Interviewer: The target is a DUF4087 domain-containing protein from Pseudomonadota: MIGRSVAAAAATLIFAAGVAMAQQPGSAQRCGWLDNPSPGNASLYDRDGEWTIAVQGGHQAKGDWPPPYKAGEWRKSGNGSYGYGCACMTVKVDAEEKNVIEIVSAKARPLAACRKDKALSEVEKTLR

The starting design is a 63-residue minibinder: GLAAFAPFFDEETREQLRRTRRAVKIKLRYWEKRSKGGLTTEEAEAYIRALRFAARELDEALA

The predicted pose of the binder on its target:
């Protein structure tokens, strides 16, 4: 009776710890400019450069984007919802192809958050 | 080319051209990388040539 209870508890704890630890690999938070200039074309520009989210006729990341932006957080470019904004995203990537495989989550940030980052501030000039 | 008309672009037109250039460059980076990986067809290479031409025209017009 006691030996069974101890063994069951130990197995449960090991299994739970293993599952929790296994849920982290393969994703990372990346913060930078989310650029969506036209239908089906989007990239995330972070300190490591450009990551393809979507391209017409090619790669399409899984998951939802863009996150909801408040007024003034998204720089519109013409009609519709196209433009760019600052974001932090939890993503799984293909580092060799520089593709976003999956967007696990995304959060809008104020434009100032990317503008004050020296690694990102020059990138905005290419997006305007 | 397009650059010959650049002195007449208003700011809204220039903004639209910048957006178009960004879209072209996103496509070009992606498809050129696949070409270097050996995953191209004649149609894909023609598309890459068209994208390069468009990027050059837009760069010159926005210079």
């Amino acid at each position: 009776m006691i030996g069974r209870s101890v063994a069951a508890a130990a197995a449960t704890l090991i299994f739970a710890a293993g599952v929790a630890m296994a849920q982290q690999p393969g994703s990372a938070q990346r913060c930078g400019w989310l650029d969506n200039p036209s239908p089906g074309n989007a990239s995330l520009y972070d300190r490591d450069g450009e990551w393809t989210i979507a391209v017409q006729g090619g790669h399409q990341a899984k998951g939802d984007w863009p996150p909801p932006y408040k007024a003034g957080e998204w720089r519109k470019s013409g009609n519709g919802s196209y433009g760019y904004g600052c974001a932090c995203m939890t993503v799984k990537v293909d580092a060799e192809e520089k593709n976003v495989i999956e967007i696990v989550s995304a959060k809008a940030r104020p434009l100032a958050a990317c503008r004050k980052d020296k690694a990102l501030s020059e990138v905005e000039k290419t997006l305007r | 080319g397009l650059a010959a008309f650049a002195p007449f672009f208003d700011e809204e037109t220039r903004e639209q051209l910048r957006r178009t250039r960004r879209a072209v460059k996103i496509k070009l980076r992606y498809w050129e990388k696949r070409s270097k990986g050996g995953l191209t067809t004649e149609e894909a290479e023609a598309y890459i040539r068209a994208l390069r031409f468009a990027a050059r025209e837009l760069d010159e017009a926005l210079a």

What is the site like?

Designer: The target offers strands carrying Asp35, Glu50 and Thr52, and loops carrying Pro37, Ser38, Asn41, Val55, Ser77 and the acidic pair Glu96 and Glu97. All structures and outcomes here are computed predictions, plausible but unconfirmed by measurement. The starting design, our first incumbent, has no reliable placement on the target. Every edit falls in the binder's second helix.

Interviewer: What happens with arginine 18 to threonine plus arginine 22 to proline?

Designer: The mutant ranks worse. Neither design docks convincingly, so contacts cannot explain it. Proline tends to break helices, but its effect cannot be separated from that of the threonine.

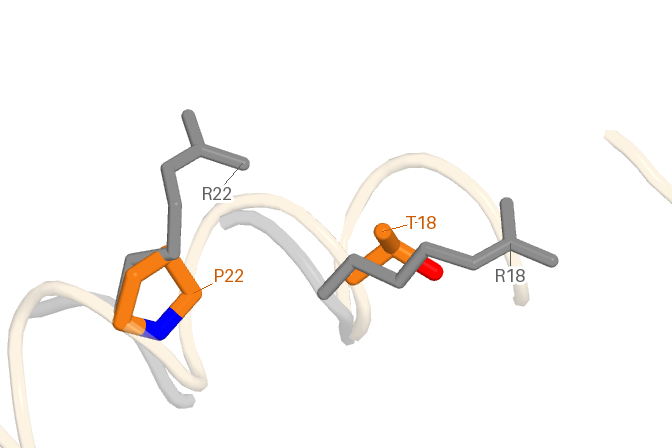
Arginine 18 to threonine and arginine 22 to proline, with old side chains gray and new ones orange; target residues, blue in other close-ups, are too distant to appear. The close-ups each come from a single predicted structure, whose polar contacts are dashed; the discussion ignores those that don't recur across predictions.

Interviewer: And arginine 19 to glycine?

Designer: Predicted affinity is lower, and the placement stays uncertain. Flexible glycine may loosen the helix.

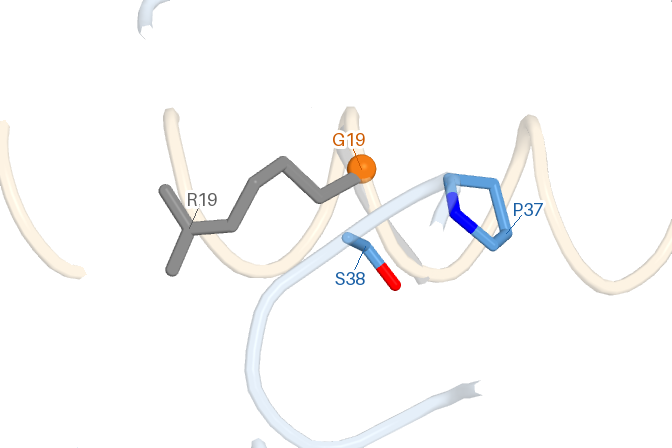
Arginine 19 to glycine, with target Pro37 and Ser38.

Interviewer: Tyrosine 30 to threonine?

Designer: It comes out behind in the prediction. A large aromatic side chain gives way to a small branched one less suited to helices, though there are no dependable contacts to interpret.

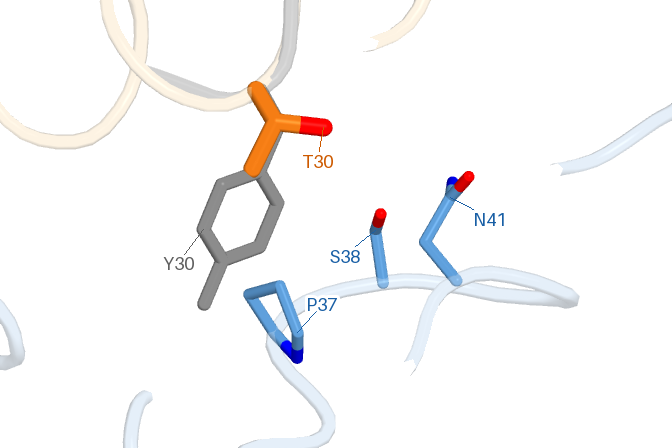
Tyrosine 30 to threonine, with target Pro37, Ser38 and Asn41.

Interviewer: How about arginine 22 to leucine with tryptophan 31 to glutamine?

Designer: This is a poorer predicted binder. A charge and an aromatic group disappear together, and with the docking unresolved, neither loss can be singled out.

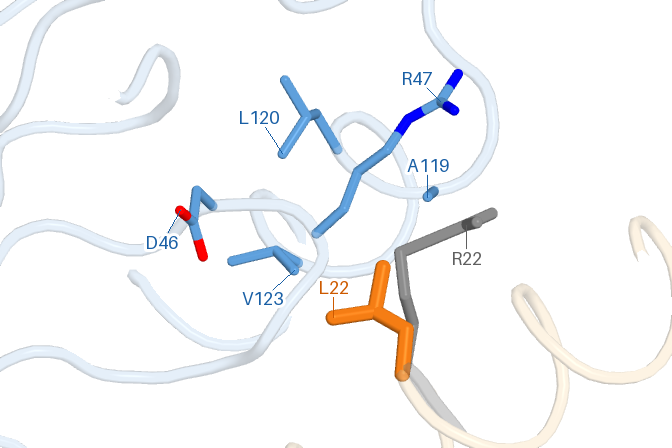
Arginine 22 to leucine, with target Asp46, Arg47 and Leu120.

Interviewer: Lysine 33 to isoleucine?

Designer: It ranks worse, so the start remains the incumbent. Isoleucine removes a flexible, positive side chain, but no trustworthy complex shows what that costs.

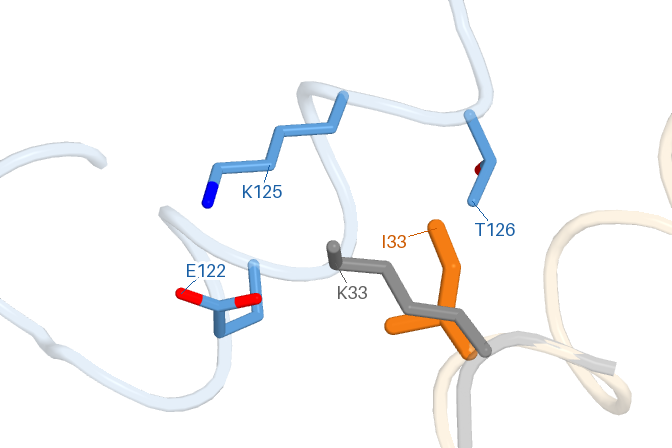
Lysine 33 to isoleucine, with target Glu122, Lys125 and Thr126.

Interviewer: And lysine 33 to arginine?

Designer: Predicted affinity increases, and this mutant becomes the incumbent. The binder now has a defined placement. Its Arg33 forms a salt bridge with target Glu50, hydrogen bonds to target Thr52 and the Glu97 backbone, and lies against target Lys98. Arginine's broad guanidinium group can probably join several partners more readily than lysine's single amine.

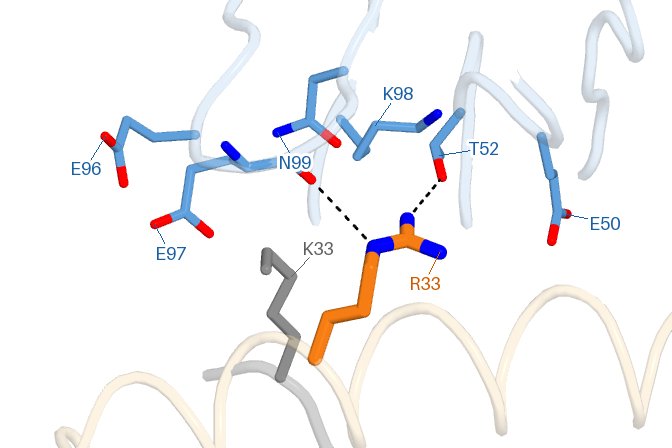
Lysine 33 to arginine, with target Glu50, Thr52, Glu97 and Lys98.

Interviewer: What does arginine 19 to glycine do in this background?

Designer: It ranks far worse. Binder Arg19 rests against target Ser77 and hydrogen bonds to its backbone, whereas the mutant has no reliable placement at all. Losing the side chain and loosening the helix may both contribute.

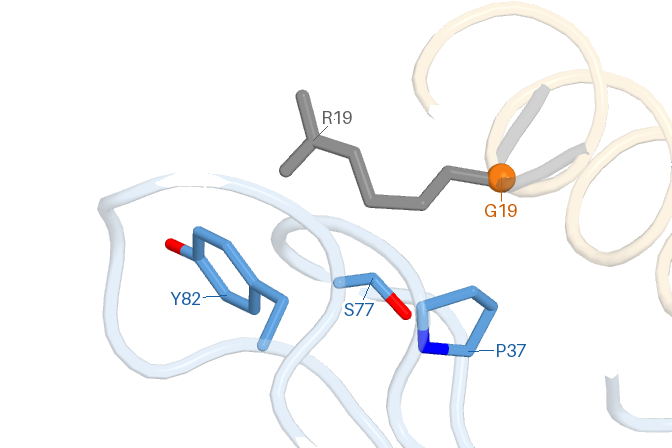
Arginine 19 to glycine, with target Pro37, Ser77 and Tyr82.

Interviewer: Tryptophan 31 to leucine?

Designer: Predicted affinity decreases. The tryptophan lies over target Gly57 and Gly58, while leucine makes no lasting contact. Binder Lys27 also loses its hydrogen bond to target Gln56. Glycines leave the backbone exposed, which probably suits a wide, flat ring.

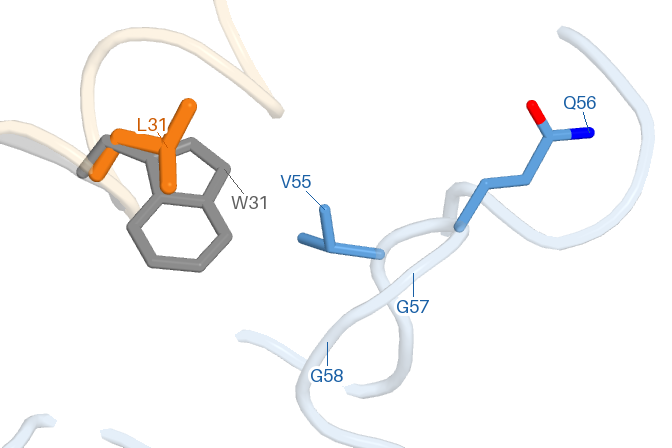
Tryptophan 31 to leucine, with target Gln56, Gly57 and Gly58.

Interviewer: What about glutamate 15 to leucine?

Designer: It ranks about level, and the incumbent stays. Glutamate sits against target Ser77, while leucine only grazes that residue and its neighbour Gly78. Binder Arg19 loses its hydrogen bond to the Ser77 backbone, suggesting that this bond is dispensable.

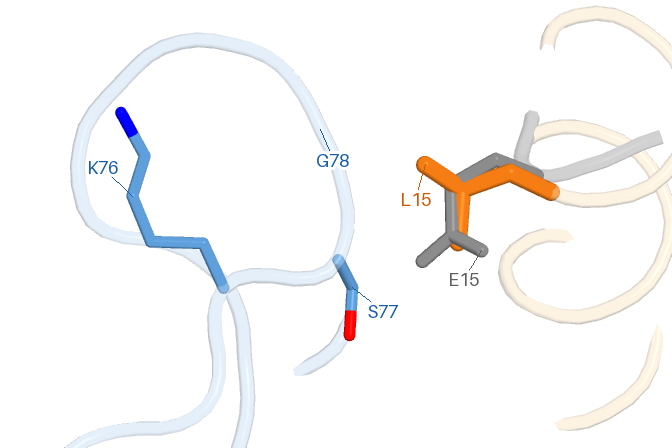
Glutamate 15 to leucine, with target Lys76, Ser77 and Gly78.

Interviewer: And glutamate 15 to histidine?

Designer: That mutant comes out behind in the prediction. Histidine only brushes target Ser77, although binder Arg19 gains a hydrogen bond to the backbone of target Pro37. The contacts do not explain why histidine fares worse than leucine.

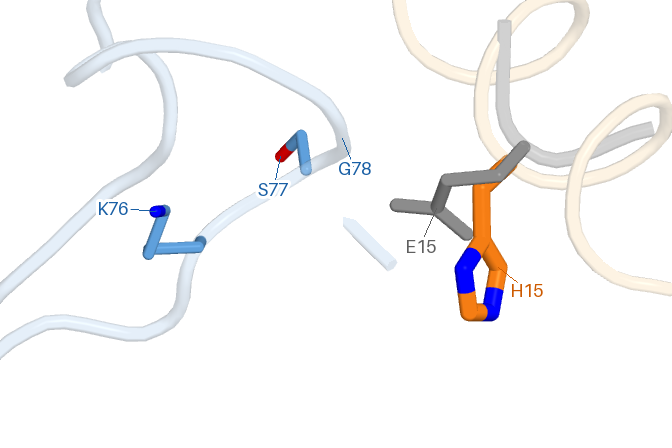
Glutamate 15 to histidine, with target Lys76, Ser77 and Gly78.

Interviewer: Alanine 23 to methionine?

Designer: It is a better predicted binder and takes over as incumbent. Alanine scarcely reaches target Pro37, Ser38 and Asn41, whereas methionine settles against Ser38. Its longer, flexible side chain seems to span a gap that a methyl group leaves open.

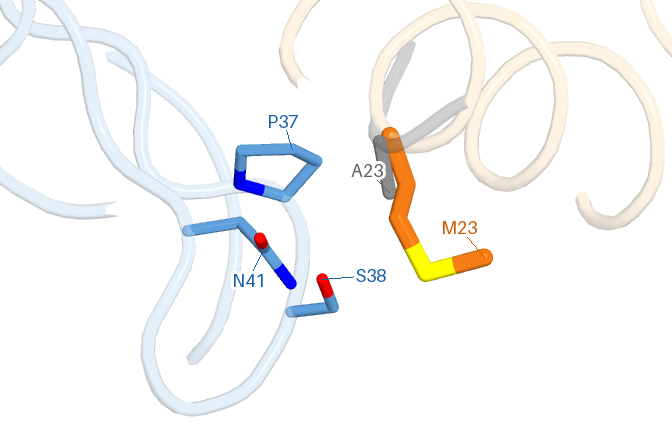
Alanine 23 to methionine, with target Pro37, Ser38 and Asn41.

Interviewer: How does arginine 19 to lysine fare?

Designer: Predicted affinity is lower. Both residues lean on target Pro37 and Ser77, but lysine lacks the hydrogen bond that arginine makes in this incumbent, to the backbone of target Asn79. Charge alone appears insufficient, and arginine's varied options for bonding to backbone may matter.

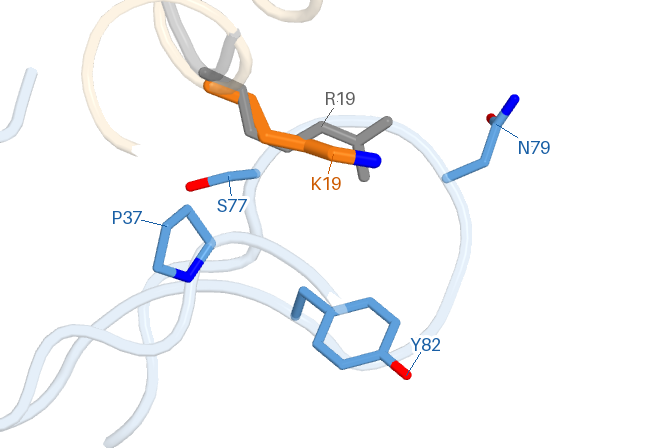
Arginine 19 to lysine, with target Pro37, Ser77 and Asn79.

Interviewer: Lysine 27 to serine together with arginine 33 to methionine?

Designer: The pair ranks far worse. In the incumbent, Lys27 touches target Asn41 and hydrogen bonds to target Gln56, while Arg33 engages target Glu50, Thr52 and Glu97. The mutant no longer docks convincingly. Serine is short and methionine cannot form a salt bridge, so either could be responsible.

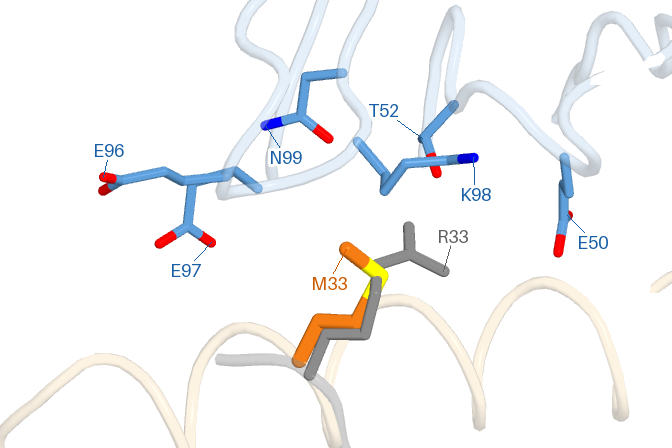
Arginine 33 to methionine, with target Glu50, Thr52 and Glu97.

Interviewer: Glycine 37 to arginine?

Designer: It comes out ahead in the prediction and is carried forward. Glycine has no consistent partner, but arginine lies against target Glu96 and Glu97 and forms salt bridges with them. Binder Lys27 also picks up contact with target Val55. A long, positive side chain plausibly complements the acidic loop.

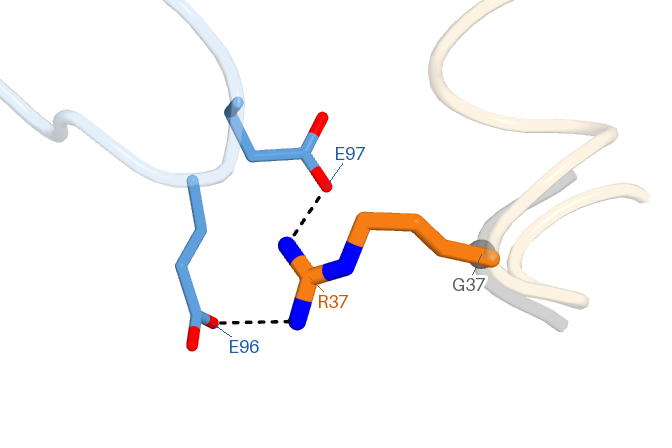
Glycine 37 to arginine, with target Glu96 and Glu97.

Interviewer: What about isoleucine 26 to valine?

Designer: Predicted affinity decreases sharply. Isoleucine presses on target Pro37, while valine, one carbon smaller, merely skims it and the surrounding residues. Binder Arg19 also loses contact with Pro37, binder Arg22 loses its hydrogen bond to target Ser77, and binder Lys27 shifts from target Val55 to Gln56. A close fit here may seat the whole helix.

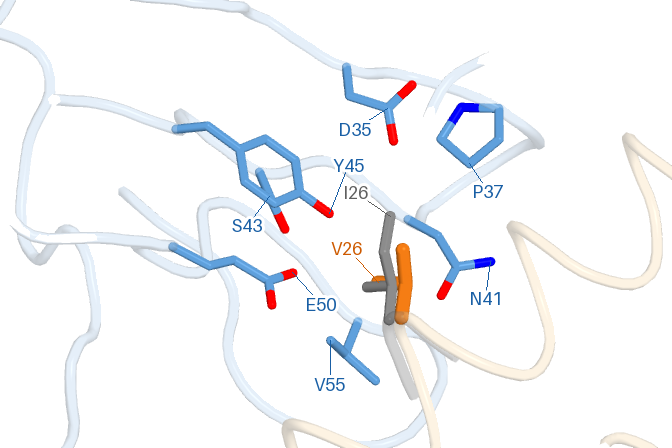
Isoleucine 26 to valine, with target Asp35, Pro37, Asn41 and Ser43.

Interviewer: Methionine 23 to glycine plus arginine 33 to glutamate?

Designer: This is a much poorer predicted binder. Its placement becomes uncertain, where the incumbent holds Met23 against target Ser38 and Arg33 against target Thr52, Glu97 and Lys98. Glutamate could be repelled by the nearby target acids, and glycine removes packing, but their shares are unknown.

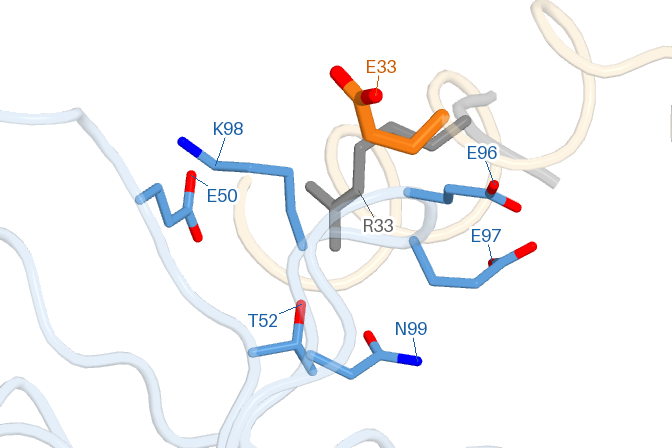
Arginine 33 to glutamate, with target Glu50, Glu96 and Glu97.

Interviewer: Lysine 27 to arginine with arginine 29 to leucine?

Designer: Predicted affinity is higher, and both edits enter the incumbent. Arg27 keeps lysine's contacts with target Asn41 and Val55 and adds a hydrogen bond to Asn41. Leu29 still touches target Glu50 but gives up the salt bridge to it and a hydrogen bond to target Tyr45.

Binder Arg22 now pairs with Glu50, dropping its hydrogen bonds to target Ser77 and the Leu127 backbone. Binder Arg33 trades its bond to target Thr52 for one to the Glu50 backbone, and binder Ile26 gains contact with target Ser43. The benefit may lie in this rearrangement, and neither edit can take the credit alone.

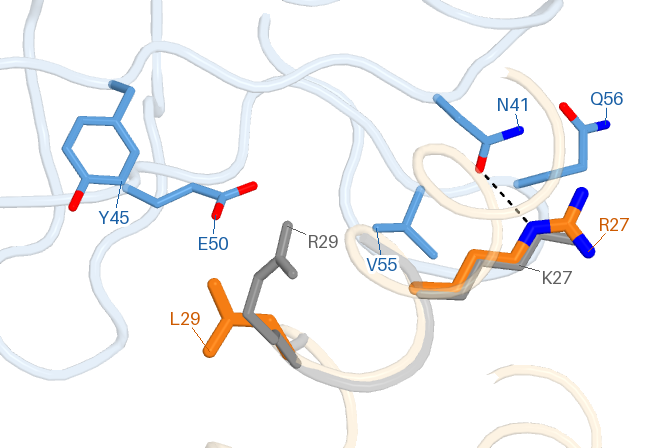
Lysine 27 to arginine and arginine 29 to leucine, with target Asn41, Tyr45, Glu50 and Val55.

Interviewer: Which design is best overall?

Designer: This incumbent, which ranks far better than the start and has a confidently predicted interface. It carries Met23, Arg27, Leu29, Arg33 and Arg37: GLAAFAPFFDEETREQLRRTRRMVKIRLLYWERRSKRGLTTEEAEAYIRALRFAARELDEALA

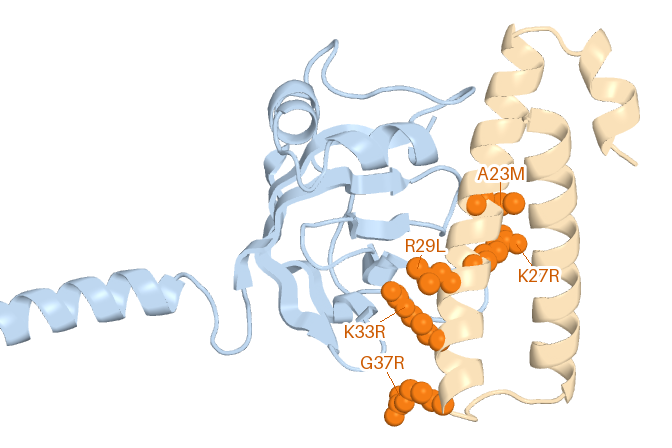
The final complex, with the target pale blue, the binder pale orange and side chains that differ from the start as orange spheres.

Interviewer: So what does this target want from a binder?

Designer: The predictions favor a helix with a closely packed middle and arginines toward either end. In the middle, they favor isoleucine at 26 against target Pro37, methionine's reach at 23 toward target Ser38, and a broad ring at 31. Binder Tyr30 covers target Thr52 and Val55 and hydrogen bonds to the backbone of target His59. Binder Arg27 and Leu29 are supported only as a pair.

Toward one end, binder Arg19 meets target Pro37 and Ser77, and binder Arg22 pairs with target Asp35 and Glu50. Toward the other, binder Arg33 bonds to the Glu50 backbone, while binder Arg34 and Arg37 engage the target's acidic loop around Glu97.

The predictions disfavor glycine or lysine at 19, histidine at 15, smaller replacements for the aromatics at 30 and 31, and designs lacking a positive residue at 33. Even a conservative edit calls for care, since valine at 26 brings a large loss in predicted affinity.